Engineer: The target is an arrestin-like N-terminal domain-containing protein from Thermogutta sp.

Target sequence: MEPTILVRLDSPRTTFQPGETLSGEFRLEGATREQLRAVELSVLWYTDGKGDQDLHVRHFERWAPETGDVIIPGRAFRFSTVLPKSPLSYDGLILRIRWCLRLRVFLKEGGEVHEEIPFRLGRTAPARVKLA

Starting nanobody, numbered sequentially: EVQLVESGGGLVQAGGSLRLSCAASGSDIRFHVSRWYRQAPGKQRELVASILYDGSTDYVDSVKGRFTISRDNAENTLYLQMNSLKPEDTAVYYCWDVDLRKGSKEYWGQGTQVTVSS

Predicted structure:
Amino acid sequence: MEPTILVRLDSPRTTFQPGETLSGEFRLEGATREQLRAVELSVLWYTDGKGDQDLHVRHFERWAPETGDVIIPGRAFRFSTVLPKSPLSYDGLILRIRWCLRLRVFLKEGGEVHEEIPFRLGRTAPARVKLA
Amino acid sequence: EVQLVESGGGLVQAGGSLRLSCAASGSDIRFHVSRWYRQAPGKQRELVASILYDGSTDYVDSVKGRFTISRDNAENTLYLQMNSLKPEDTAVYYCWDVDLRKGSKEYWGQGTQVTVSS
């Protein structure tokens, strides 16, 4: 059975200010310890637009039994990171900057499940230039 | 096909220095989270250092101030500068990268031996 990833943010908002703390917890359901190869948590932003996508990791945590980490299904795991001053979320016509929290769970038998929670950094409206 | 190849290990006296390299091919590591791990005989593999895209770094306490992780994006190479080496730093050192853009692609090198003698 594939595990389920349950994520809860301490602040149930979708918009955060630069310098604010993004924090919360996650837990894994529906899997045994023996089934899990690794769990990764990342806070990242990526570009969307013309050309290749750029992706930038701001915060990264990894738990794997092979490196001595403990993964206990059903237990809550806390995370916390201070969001940077830049880049802000941006919805331009040519370039978009999107932020998310991402959880990835890798299984020893192969395969992966993931959960992605988008959020905005800053109070940036879509960048529509003031045209006359 | 992505490969990571470590080099720069060897035998060194306590107090000495070594620089490990991890040459990557088949993928652009500037978009990866990159790390060095080490495994001493009879112990579990442990994290030594991490570097993120923005250049921010983190280290296990036992190596802070002595080891420096860095990356040369033009040469697609990850480095670990190890200064003030101690016998307890003796281990096989592994580079590790994960590419968060393209699914669950993580990569391990084959390791390079570092031996620190008194």

Analyst: Every structure and outcome here is computed, with no lab measurement behind it.

Engineer: Can mutating the binder's threonine 57 to alanine be regarded as beneficial?

Analyst: Yes, it is predicted to be, and this design becomes the reference. Neither side chain at this CDR2 position steadily touches the target. The binder's Ser104 gains a hydrogen bond to the target's Glu40, so any benefit is probably indirect.

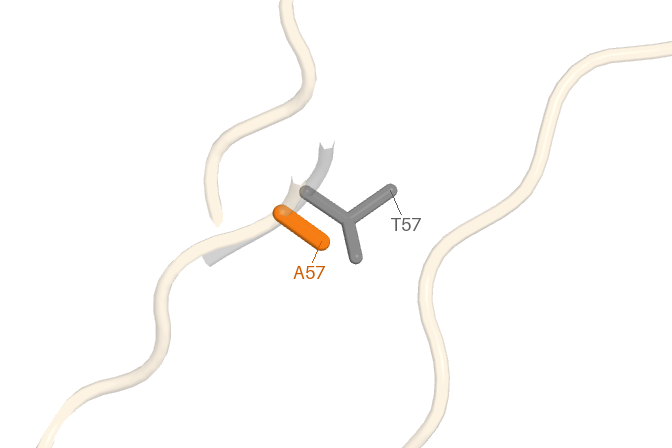
Threonine 57 to alanine, with no target residue close enough to draw; close-ups show old side chains in gray, new ones in orange and target residues in blue. Each close-up shows one of several predicted models, with close polar atoms joined by dashes; the description keeps to bonds found in a majority of the models.

Engineer: What is your best estimate for leucine 52 to tyrosine?

Analyst: It greatly weakens binding, by this estimate. Leu52 in CDR2 rests against the target's Arg58, while with tyrosine no reliable complex emerges. The aromatic ring may be too bulky here.

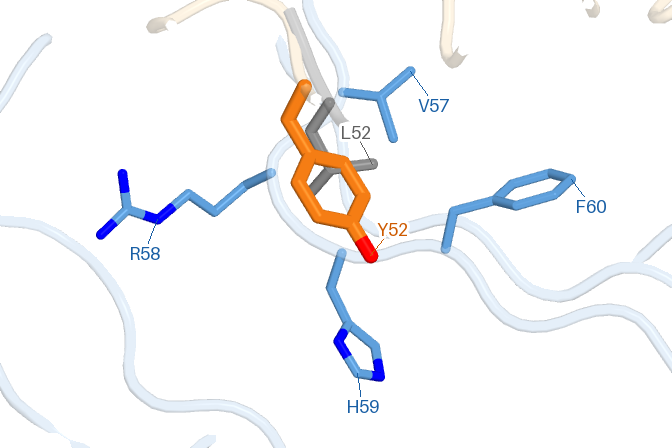
Leucine 52 to tyrosine, with the target's Val57, Arg58, His59 and Phe60.

Engineer: Would serine 104 to tyrosine be worth keeping?

Analyst: No, predicted binding declines sharply. Ser104 in CDR3 hydrogen-bonds to the target's Glu40 and Arg104 and lies against its Arg104 and Phe106. Tyrosine leaves the binder without a convincing placement, suggesting room for only a small residue.

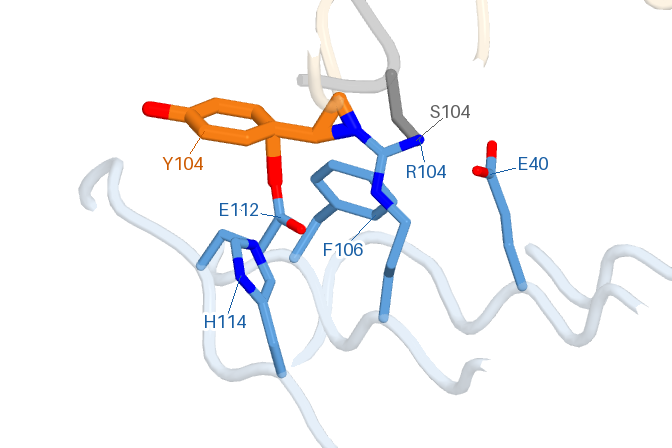
Serine 104 to tyrosine, with the target's Glu40, Arg104 and Phe106.

Engineer: How does binding shift, if at all, with tyrosine 53 to asparagine?

Analyst: It shifts upward in the prediction, making this the reference. Tyr53 in CDR2 simply leans on the target's His56. Asparagine keeps that contact and hydrogen-bonds to the target's backbone at Leu55 and Val57, which plausibly helps, since an exposed strand edge suits a short polar side chain. Other contacts rearrange, and the binder's Ser104 loses its bond to the target's Glu40.

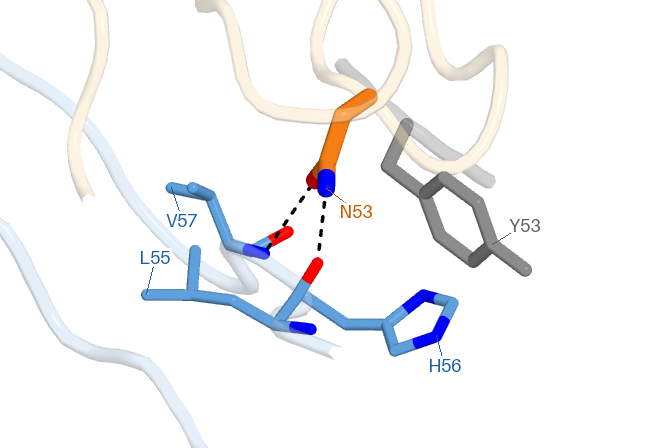
Tyrosine 53 to asparagine, with the target's Leu55, His56 and Val57.

Engineer: Does aspartate 99 to valine give the target a stronger partner than the reference?

Analyst: No, a weaker one is predicted. Asp99 only grazes the target's Arg104, and valine makes no lasting contact. The binder's neighboring Leu100 loses touch with the target's Leu55, so aspartate may help shape CDR3.

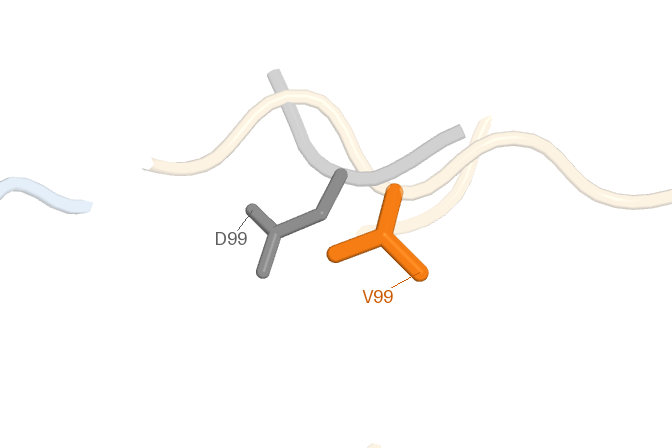
Aspartate 99 to valine, with no target residue near enough to show.

Engineer: Does leucine 100 to valine help or hurt?

Analyst: It is expected to hurt. Both CDR3 residues touch the target's Leu55 and Val57 and form a backbone hydrogen bond to its Arg102. Elsewhere, the binder's Phe31 and Tyr37 lose contacts with the target's Asp54 and Arg62, respectively. Valine, which branches right beside the backbone, may seat the loop differently.

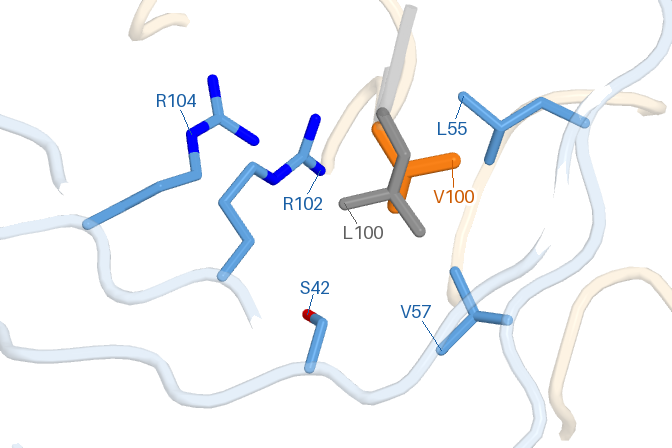
Leucine 100 to valine, with the target's Leu55, Val57 and Arg102.

Engineer: Can asparagine 53 to threonine be regarded as beneficial?

Analyst: Yes, the prediction improves, and threonine enters the reference. It gives up the hydrogen bond to the target's Leu55 backbone, keeps the one to Val57 and adds one to His56, while nestling against both His56 and Val57. Its hydroxyl and methyl groups may let it combine bonding with packing.

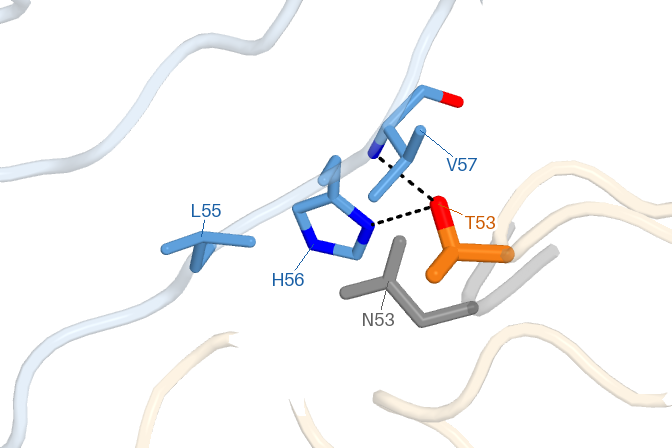
Asparagine 53 to threonine, with the target's Leu55, His56 and Val57.

Engineer: Do leucine 100 to threonine and arginine 101 to leucine together strengthen, weaken or preserve binding?

Analyst: They weaken it greatly, by this estimate. Leu100 touches the target's Leu55 and Val57, whereas threonine keeps only Val57, alongside a backbone bond to Arg102. Leu101 retains arginine's contact with the target's Leu55 and adds Gln53. A polar residue may suit the hydrophobic patch poorly, but the two mutations can't be separated.

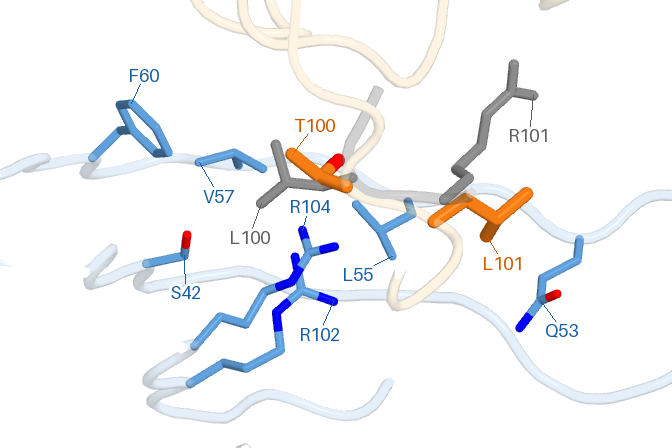
Leucine 100 to threonine and arginine 101 to leucine, with the target's Gln53, Leu55, Val57 and Arg102.

Engineer: Would isoleucine 29 to serine, with threonine 53 to asparagine, be worth keeping?

Analyst: Yes, modelled binding improves, and both join the reference. Asn53 regains the pair of bonds to the target's Leu55 and Val57 backbone, giving up threonine's His56 contacts. Position 29 in CDR1 has no stable contact either way, though the binder's His32 now meets the target's Leu55. Only Ser29 distinguishes this design from the earlier, lower-ranked Asn53 reference, so serine appears helpful, perhaps by reshaping CDR1.

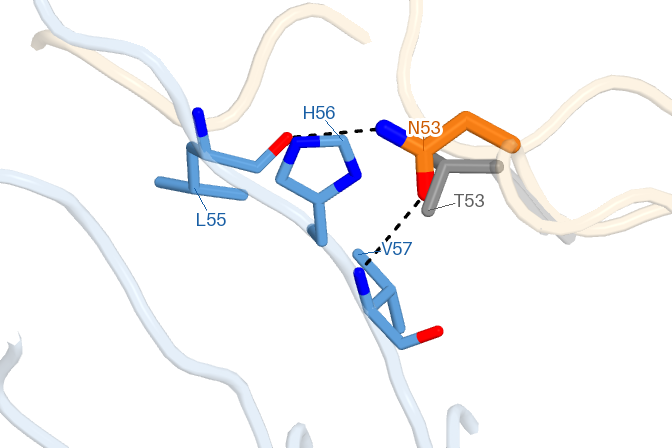
Threonine 53 to asparagine, with the target's Leu55, His56 and Val57.

Engineer: How does binding shift with histidine 32 to tyrosine?

Analyst: It shifts downward, as modelled. Both rings sit against the target's Leu55 from CDR1. The binder's Ser104 loses its bond to the target's Glu40, but an earlier design improves despite that loss, so the contacts don't clearly explain this.

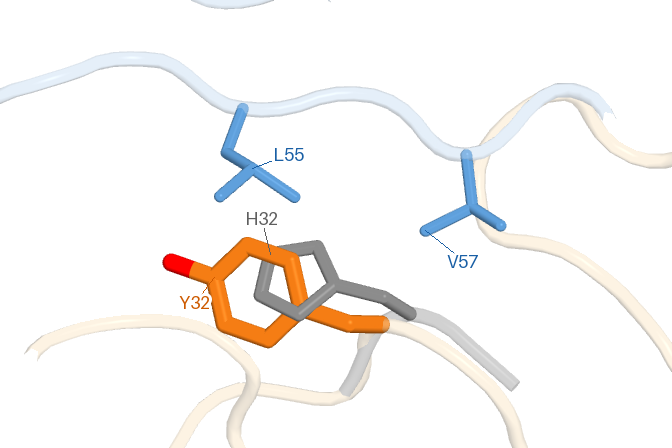
Histidine 32 to tyrosine, with the target's Leu55 and Val57.

Engineer: Does glutamate 106 to aspartate make a stronger partner?

Analyst: No, a roughly equivalent one is predicted, so the reference keeps glutamate. Either CDR3 acid forms salt bridges with the target's Arg37 and Arg62 while sitting near its like-charged Glu40. Charge seems to matter more than reach here.

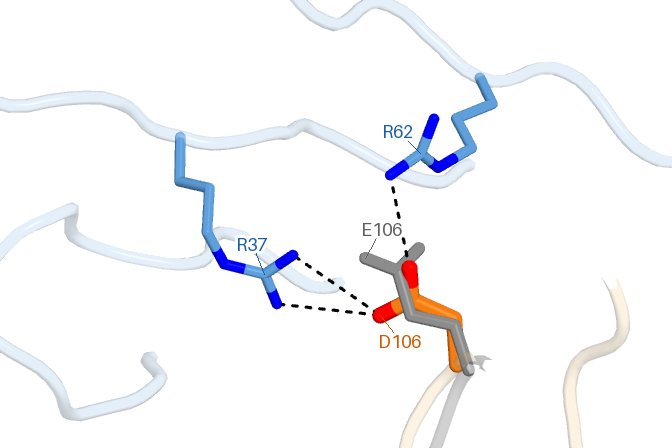
Glutamate 106 to aspartate, with the target's Arg37 and Arg62.

Engineer: Does combining valine 33 to glutamine with serine 104 to tryptophan help or hurt?

Analyst: It hurts badly in the prediction. Val33 in CDR1 ordinarily covers the target's Val57 and Phe60, and Ser104 fits against its Glu40, Arg104 and Phe106. With both replaced, no dependable binding arrangement appears. Crowding by tryptophan would echo tyrosine at 104, but polar glutamine on a hydrophobic patch could also contribute.

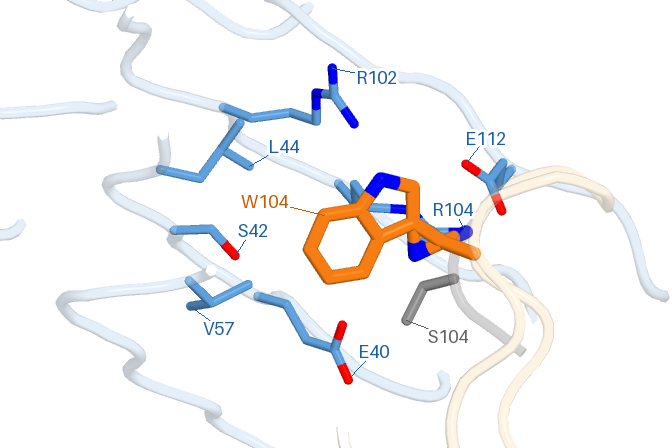
Serine 104 to tryptophan, with the target's Glu40, Arg102 and Arg104.

Engineer: Can leucine 100 to isoleucine be regarded as beneficial?

Analyst: No, it is predicted to be highly detrimental. Isoleucine preserves the contact with the target's Leu55 and the backbone bond to Arg102, and even adds Val57, while the binder's His32 loses Leu55. The contacts hardly explain so large a drop. Like valine and threonine, isoleucine branches beside the backbone, which this loop may tolerate poorly.

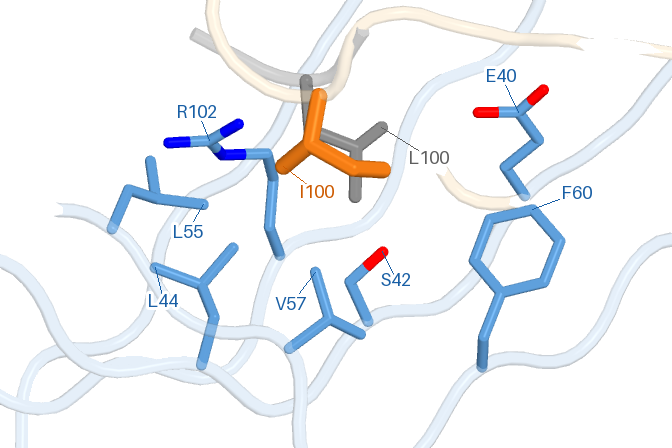
Leucine 100 to isoleucine, with the target's Leu55, Val57 and Arg102.

Engineer: What is your estimate for aspartate 28 to tyrosine with asparagine 53 to tyrosine?

Analyst: The pair roughly preserves binding, by this estimate, and the reference stands. Position 28 in CDR1 has no steady contact before or after, and Tyr53 forfeits asparagine's bonds to the target's backbone. However, the binder's Arg30 gains a salt bridge to the target's Asp54, and its His32 bonds to the target's Leu55 backbone. These may compensate, though neither mutation's share is known.

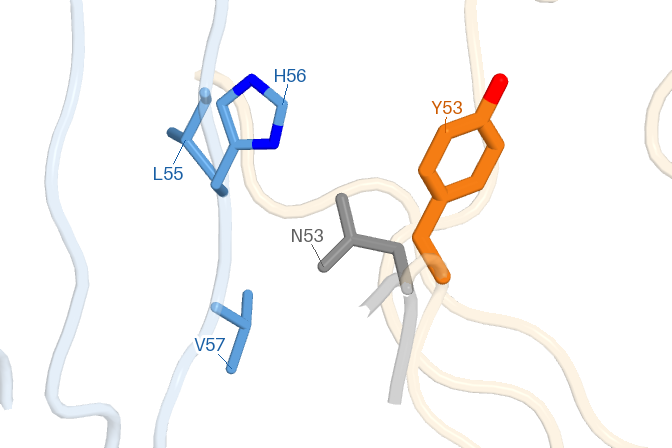
Asparagine 53 to tyrosine, with the target's Leu55, His56 and Val57.

Engineer: Would leucine 100 to arginine be worth adopting?

Analyst: No, computed binding declines steeply. Leucine's contact with the target's Leu55 and its backbone bond to Arg102 both disappear. Arginine forms a salt bridge with the target's Glu40 but lands near its Arg62 and Arg104, so repulsion and lost packing probably outweigh the gain.

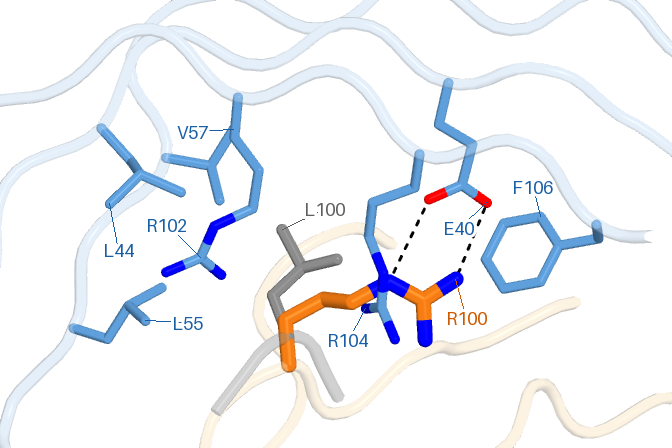
Leucine 100 to arginine, with the target's Glu40, Leu55, Arg102 and Arg104.

Engineer: How does binding shift with leucine 52 to phenylalanine?

Analyst: It shifts far downward in the prediction. Leucine touches the target's Val57, and phenylalanine adds His59 and Phe60. Yet the binder's Leu100 loses the target's Leu55, and its Gln44 loses a bond to the target's Pro65 backbone. Together with the tyrosine result, this suggests that a ring here pushes the binder out of position.

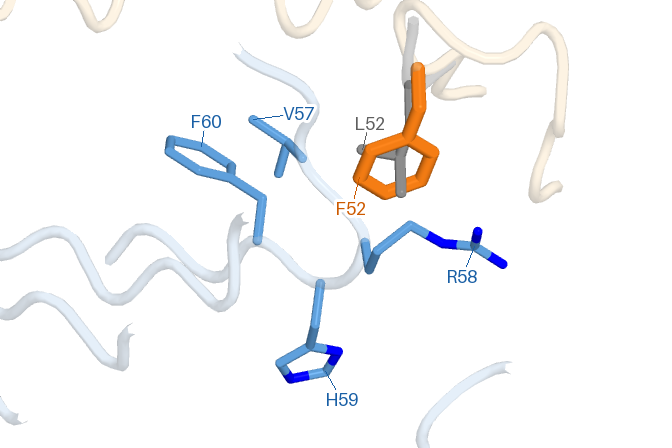
Leucine 52 to phenylalanine, with the target's Val57, His59 and Phe60.

Engineer: Which design is best overall, and what does this target want?

Analyst: The best carries isoleucine 29 to serine, tyrosine 53 to asparagine and threonine 57 to alanine. It has a confidently modelled interface and is predicted to bind far better than the start.

Final sequence: EVQLVESGGGLVQAGGSLRLSCAASGSDSRFHVSRWYRQAPGKQRELVASILNDGSADYVDSVKGRFTISRDNAENTLYLQMNSLKPEDTAVYYCWDVDLRKGSKEYWGQGTQVTVSS

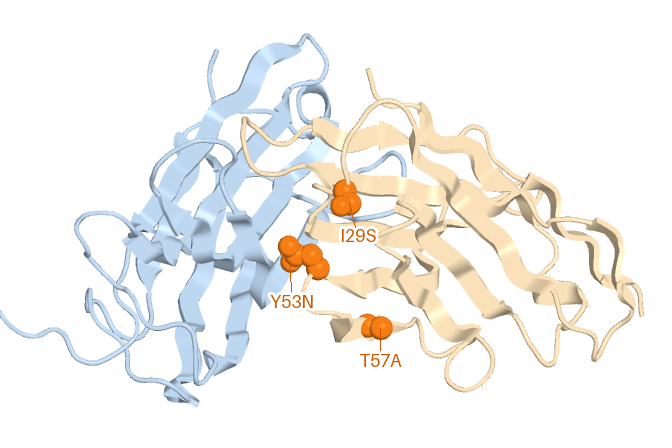
The whole final complex, with the target in pale blue, the binder in pale orange and side chains that differ from the start as orange spheres.

Analyst: The predictions favor closely fitted hydrophobic cover for the target's Leu55, Val57 and Phe60, supplied by the binder's Val33, Leu52 and Leu100 with help from His32, Arg35 and Trp96. Binder position 53 does well with asparagine or threonine bonding to that strand's backbone, though tyrosine holds level in one combination. Position 104 favors small serine, and 106 accepts either acid opposite the target's Arg37 and Arg62. The binder's framework residues Tyr37, Gln44, Arg45 and Trp108 hold the target's loop from Pro65 to Gly68, but their importance is untested.

Away from direct contact, the predictions favor the binder's Ser29, Ala57 and Asp99. They disfavor aromatic rings at 52 and 104, tyrosine at 32, and every tested replacement for Leu100, even its isomer. On this surface, side-chain shape appears to matter more than extra contacts.